Substitutions in a nanobody against a regulatory protein

Target, a regulatory protein or one domain of it: MRTRTRPNQDIRDMLKDNGLTQWDLCKALELSEMTLYRRLRDELPEDQKQEYMKVIERLITLNA

Starting nanobody: QVQLQESGGGLVQAGGSLRLSCVASGRTSSLDSRVWFRQAPGKERKFVAAILGGYTRYAESVKGRFTISRDNAKNTVHLQMNSLKPEDTAVYYCHSLSLYNYDTYWGKGTQVTVSS

This is the structural model for those sequences.
């Protein structure tokens, strides 16, 4: 069965696969959950997506 | 380049408290991670606590006793250490990893000694 892809599925998968939540990302970025929800609602431009990916990579390192 | 300076160490009796500070200077970012490590003589350097933005993580041995926090206006990270035990005795090092170029920086360390 094929799961429907949401905007920023790569970010969502990276968090899930590493035992992290969007809440962890909110805390790292110092954003409210609502603000992060709104930002991820549409596919991020590539340069901004890479900034988020760097923060997530850092969270993975800190969480290991 | 980033320079880190720790302060706030000293001698305290078991059950007491100390507050460590790590001041960063140079080209810093609020998204640089800041980590406290500690090293007892003859032992490996061990993770204590980390902060990245508002995200915090603690070693199991210090949860509930230590609190890491950040003051962005002063580029300073604090480690509030309560209910100190003799096994907390160590040199405490501040570490930073730059988000954008992966450079790492270490402070010189500050001695914490907890007597019985």
């Amino acid at each position: 069965m094929r799961t429907r892809t949401r905007p920023n599925q790569d970010i969502r998968d990276m968090l899930k696969d590493n035992g992290l939540t969007q809440w962890d990302l909110c805390k790292a970025l110092e954003l409210s959950e609502m603000t992060l929800y709104r930002r991820l609602r549409d596919e991020l431009p590539e340069d901004q997506k890479q900034e988020y990916m760097k923060v997530i990579e850092r969270l993975i390192t800190l969480n290991a | 380049q980033v320079q880190l300076q720790e302060s706030g160490g000293g001698l305290v009796q078991a059950g007491g408290s100390l507050r460590l500070s790590c001041v960063a200077s140079g080209r810093t970012s609020s998204l640089d991670s800041r980590v406290w490590f500690r090293q007892a003589p003859g032992k490996e350097r061990k993770f204590v606590a980390a902060i990245l933005g508002g995200y915090t993580r603690y070693a199991e041995s210090v949860k509930g006793r230590f609190t890491i926090s950040r003051d962005n206006a002063k580029n300073t990270v604090h480690l509030q250490m309560n209910s100190l035990k003799p096994e907390d005795t160590a040199v405490y090092y501040c570490h930073s990893l730059s988000l954008y170029n992966y450079d790492t920086y270490w402070g010189k360390g500050t001695q914490v000694t907890v007597s019985s």

The site is largely helical, with target D24, K27 and A28 on one stretch and K54, V55, R58, L59, L62 and N63 on another. The nanobody's CDR2 loop bridges the two, while CDR1 and CDR3 meet the second around R58. Numbering is sequential along each chain, without an antibody scheme.

All structures and effects on binding here come from computation, not experiment. Each mutant is made from and compared with the baseline, the best design so far. Substitutions are always in the nanobody.

1. Does L31F/G54S/Y100K bind more strongly or more weakly? Prediction: more strongly. In CDR2, S54 keeps glycine's backbone hydrogen bond to target K27 and adds a side-chain bond to that residue's backbone. In CDR1, F31 packs against target L29, where leucine only grazed the surface. In CDR3, K100 gives up tyrosine's hydrogen bond and packing with target E51. This mutant cannot apportion the credit, but it becomes the baseline.

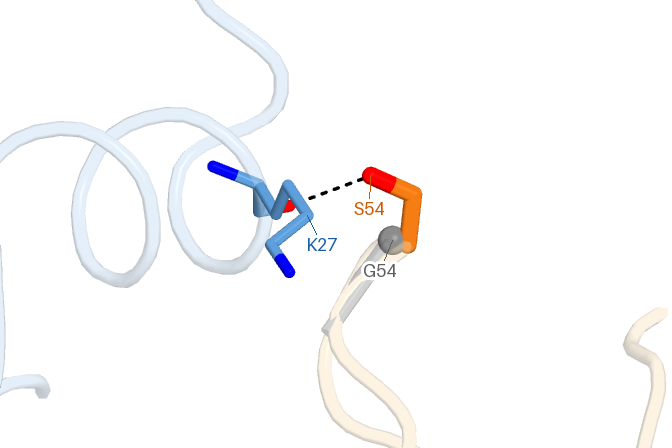
G54S beside target K27, with the old side chain gray, the new one orange and target residues blue. Throughout, dashed lines are the polar contacts of just the one model drawn; only those that persist from model to model count as bonds in the text.

2. Which way does L97R shift affinity? Prediction: sharply downward. L97 in CDR3 lies against target R58. Arginine keeps that contact and adds a backbone hydrogen bond, but brings two positive charges together. Repulsion probably contributes.

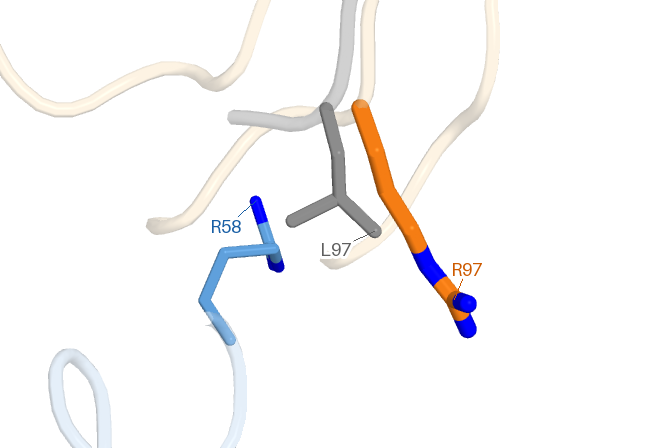
L97R beside target R58.

3. If only improvements are worth making, does G53I qualify? Prediction: it doesn't; binding falls steeply. G53 in CDR2 skims target K27, A28 and E30. The mutant yields no reliable bound structure, suggesting that a branched side chain crowds this spot or distorts the loop.

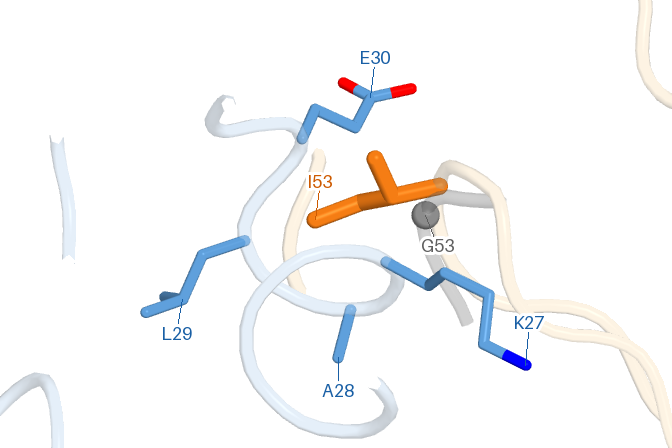
G53I overlaid on the baseline pose, with target K27, A28, L29 and E30.

4. Does F31L favour or disfavour binding? Prediction: it does neither. Restoring leucine trades packing on target L29 for a glancing contact with A28. The gain in mutant 1 therefore probably owes more to its other substitutions. The baseline keeps F31.

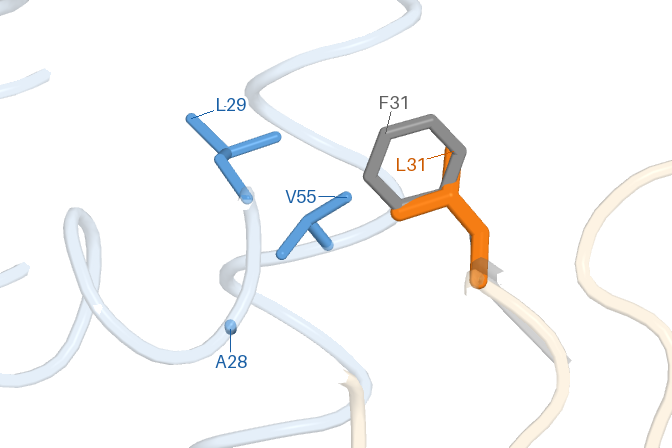
F31L near target A28, L29 and V55.

5. With G53V/R57I/L97I, does binding go down? Prediction: yes, a long way. No dependable pose emerges. Isoleucine cannot make the hydrogen bond from R57, in CDR2, to the backbone of target L62, and it reshapes position 97 beside target R58. Valine may repeat the trouble seen at position 53, but the effects cannot be separated.

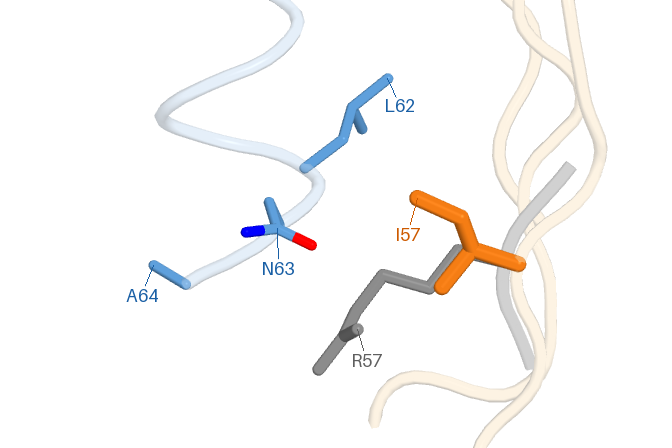
R57I overlaid on the baseline pose, with target L62, N63 and A64.

6. Would L52I leave binding unaffected? Prediction: no, it would drop sharply. L52 in CDR2 nestles among target A28, R58, L59 and L62. Isoleucine is just as large but branches closer to the backbone, and it loses L59. This hydrophobic patch seems to select for shape.

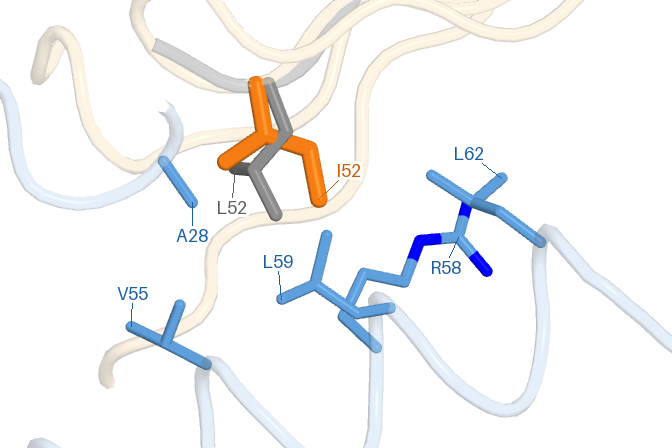
L52I among target A28, V55, R58, L59 and L62.

7. Is L52I/N101T/Y102G a stronger or a weaker binder? Prediction: weaker. I52 again misses target L59. In CDR3, glycine removes Y102's packing against target K54, while position 101 has no lasting contact either way. The loss is milder than with L52I alone, which the contacts do not explain.

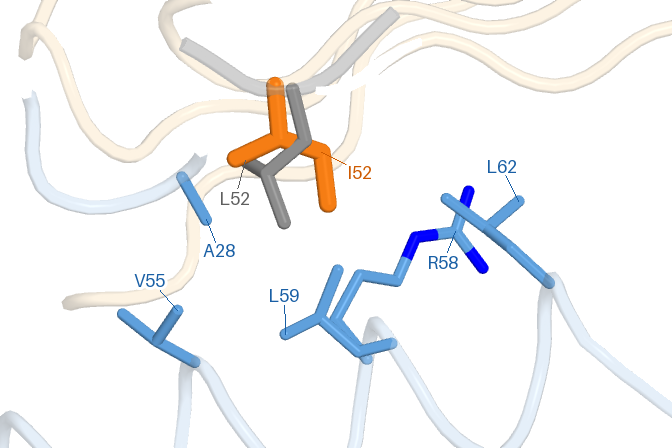
L52I in the triple mutant, with target A28, V55, R58, L59 and L62.

8. In which direction does S98L move affinity? Prediction: upward. Neither residue holds a steady target contact from this CDR3 position. Elsewhere, K100 gains a backbone hydrogen bond to target K54, and F31 moves from target L29 to V55. Leucine may act indirectly by settling the loop. This mutant becomes the baseline.

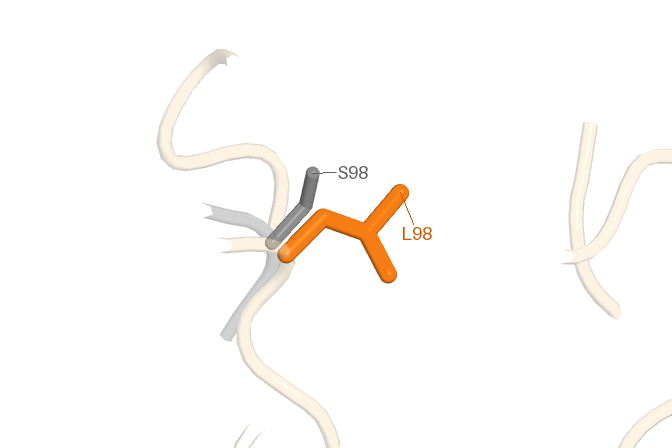
S98L, with no target residue close enough to be drawn.

9. Does Y55L/L99Y/Y102F earn a place as an improvement? Prediction: it doesn't; binding drops heavily. The modelled pose is unreliable. In the baseline, Y55 in CDR2 spans target D24, K27, A28 and L59 and hydrogen-bonds to N63, while Y102 hydrogen-bonds to target E57. Neither replacement has a hydroxyl, and tyrosine enlarges CDR3's position 99 against target V55 and R58. Any of these could matter.

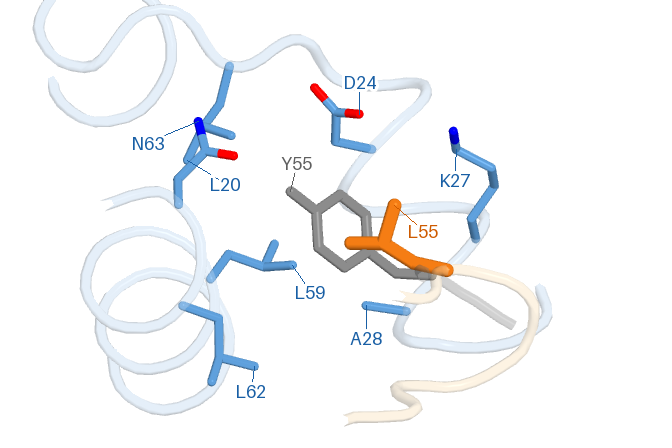
Y55L with target L20, D24, K27, A28, L59, L62 and N63.

10. Does L97I help or hinder binding? Prediction: it hinders it greatly. I97 still lies against target R58 and even gains a backbone hydrogen bond. However, the nanobody's L99 slips from R58 toward K54, and F31 leaves V55 for L29. Since an uncharged replacement also fares badly, leucine's shape probably matters here.

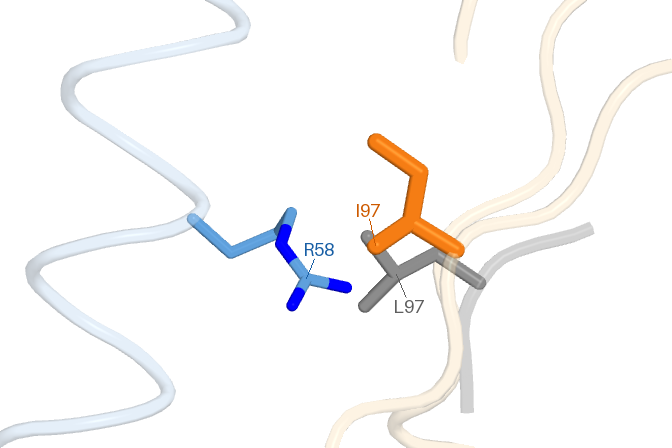
L97I beside target R58.

11. Does introducing V35I lower binding? Prediction: no, it holds steady. V35, at the end of CDR1, only brushes target R58 and L62. Isoleucine reaches far enough to pack against L62 without a clear benefit, so valine stays.

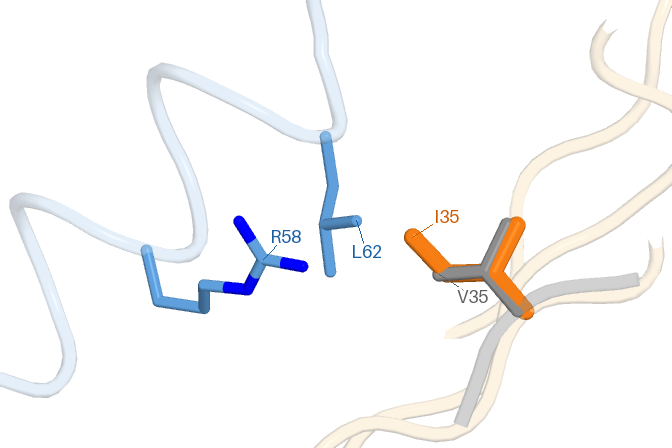
V35I near target R58 and L62.

12. Is it true that S33E leaves binding unaffected? Prediction: yes, essentially. S33 in CDR1 hydrogen-bonds to and rests against target R58. Glutamate forms a salt bridge instead and packs on L62, but the nanobody's L52 loses target R58 and L59. Gains and losses may cancel, and serine stays.

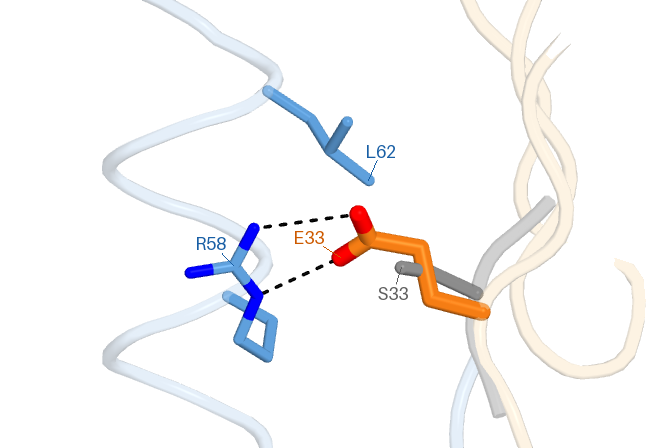
S33E beside target R58 and L62.

13. Does V35Y make binding stronger or weaker? Prediction: much weaker. No trustworthy pose is found. The space by target R58 and L62 accepts isoleucine's extra carbon, but an aromatic ring is probably too large.

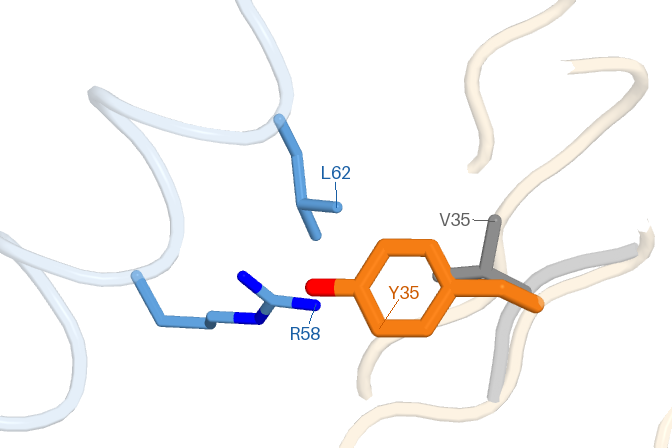
V35Y overlaid on the baseline pose, with target R58 and L62.

14. Which way does L99F move affinity? Prediction: neither way. Phenylalanine keeps leucine's packing on target V55 and R58 and extends to K54. Meanwhile K100 loses its backbone bond to K54, and S33 its packing on R58. The ring seems tolerated, but the baseline keeps leucine.

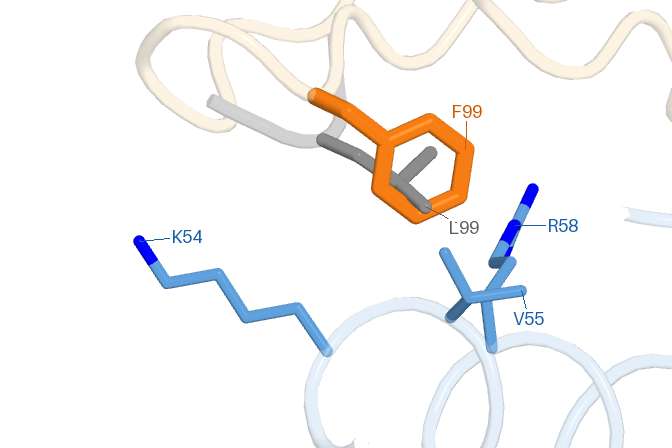
L99F against target K54, V55 and R58.

15. Does S33P qualify as an improvement? Prediction: it doesn't; binding falls markedly. Proline packs against target R58 and L62 but cannot make serine's hydrogen bond to R58. Given glutamate's result, a polar partner for R58 seems valuable, though proline may also strain the loop.

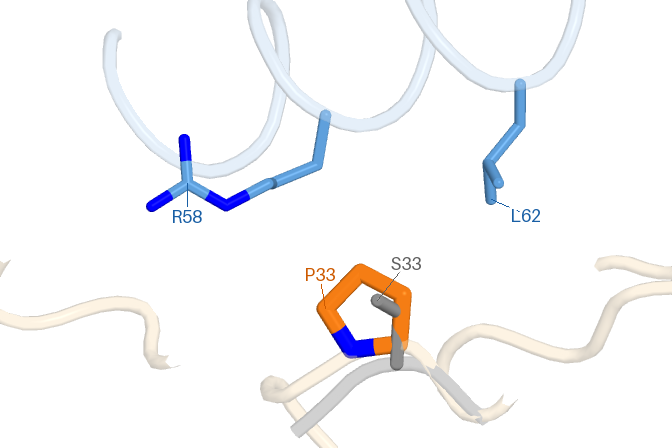
P33 replacing serine beside target R58 and L62.

16. Is F31L/L52I/K100W favourable or unfavourable for binding? Prediction: strongly unfavourable. I52 retains only target A28, losing R58, L59 and L62. L31 merely grazes the target, and W100 preserves the backbone bond to target K54. The earlier single substitutions make L52I the likeliest cause, though tryptophan is untested alone.

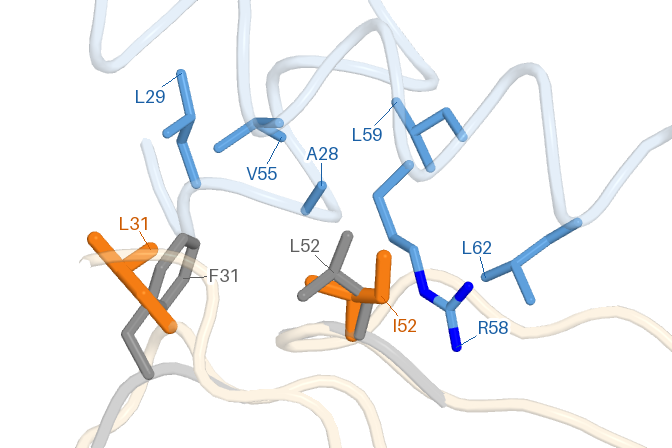
L52I and F31L with target A28, L29, V55, R58, L59 and L62.

17. Does binding go down with G53S? Prediction: yes, steeply. Even a small polar side chain beside target K27, A28 and E30 leaves no credible pose. Every mutant replacing this glycine fares badly, suggesting that there is no spare room or that the turn needs glycine's backbone freedom.

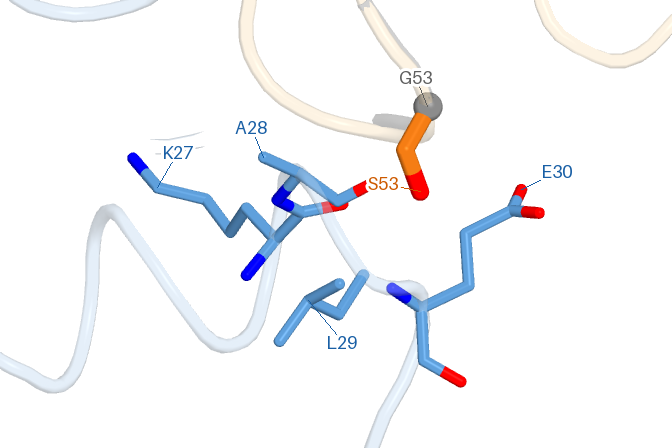
G53S overlaid on the baseline pose, with target K27, A28, L29 and E30.

18. Would S54G/L97K/Y102S leave binding unchanged? Prediction: no, it would drop. G54 loses the side-chain bond to target K27's backbone, and K97 sets a positive charge beside target R58. S102 exchanges tyrosine's contacts with target K54 and E57 for a hydrogen bond to R58, while S33 loses its hold on R58. No single substitution can be blamed.

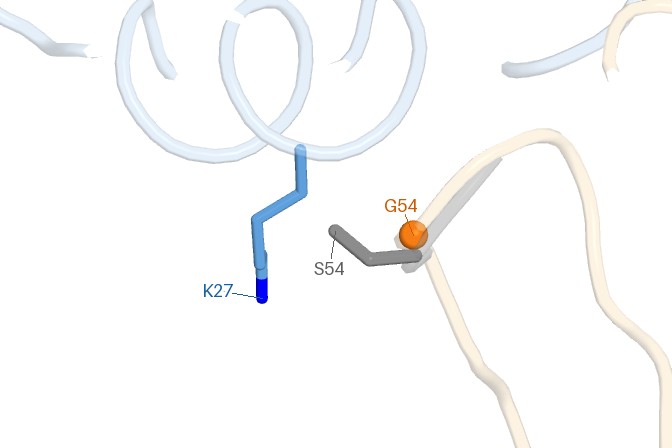
S54G beside target K27.

The best design overall is mutant 8, carrying L31F/G54S/S98L/Y100K. It has a confidently modelled interface and is predicted to bind far better than the starting nanobody.

Final nanobody: QVQLQESGGGLVQAGGSLRLSCVASGRTSSFDSRVWFRQAPGKERKFVAAILGSYTRYAESVKGRFTISRDNAKNTVHLQMNSLKPEDTAVYYCHSLLLKNYDTYWGKGTQVTVSS

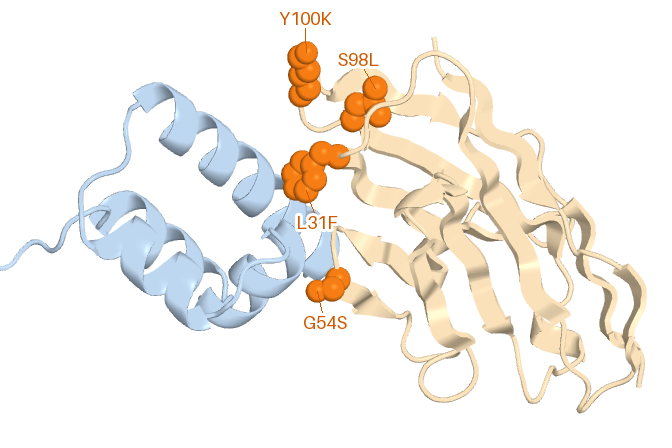
The final complex, with the target pale blue, the nanobody pale orange and side chains that differ from the start as orange spheres.

Against this target, the predictions favour a closely fitted CDR2: leucine at 52 for the patch formed by target A28, L59 and L62, and glycine at 53. The nanobody's S54, Y55 and R57 supply hydrogen bonds to target K27, N63 and L62, and Y102 reaches target K54 and E57, although none of these is tested alone.

Around target R58, the predictions favour leucine at nanobody position 97, serine or glutamate at 33, and leucine or phenylalanine at 99. Position 35 takes valine or isoleucine, 31 takes leucine or phenylalanine, and leucine at 98 appears to help indirectly. They disfavour any side chain tried at 53, isoleucine at 52 or 97, positive charge at 97, proline at 33 and tyrosine at 35.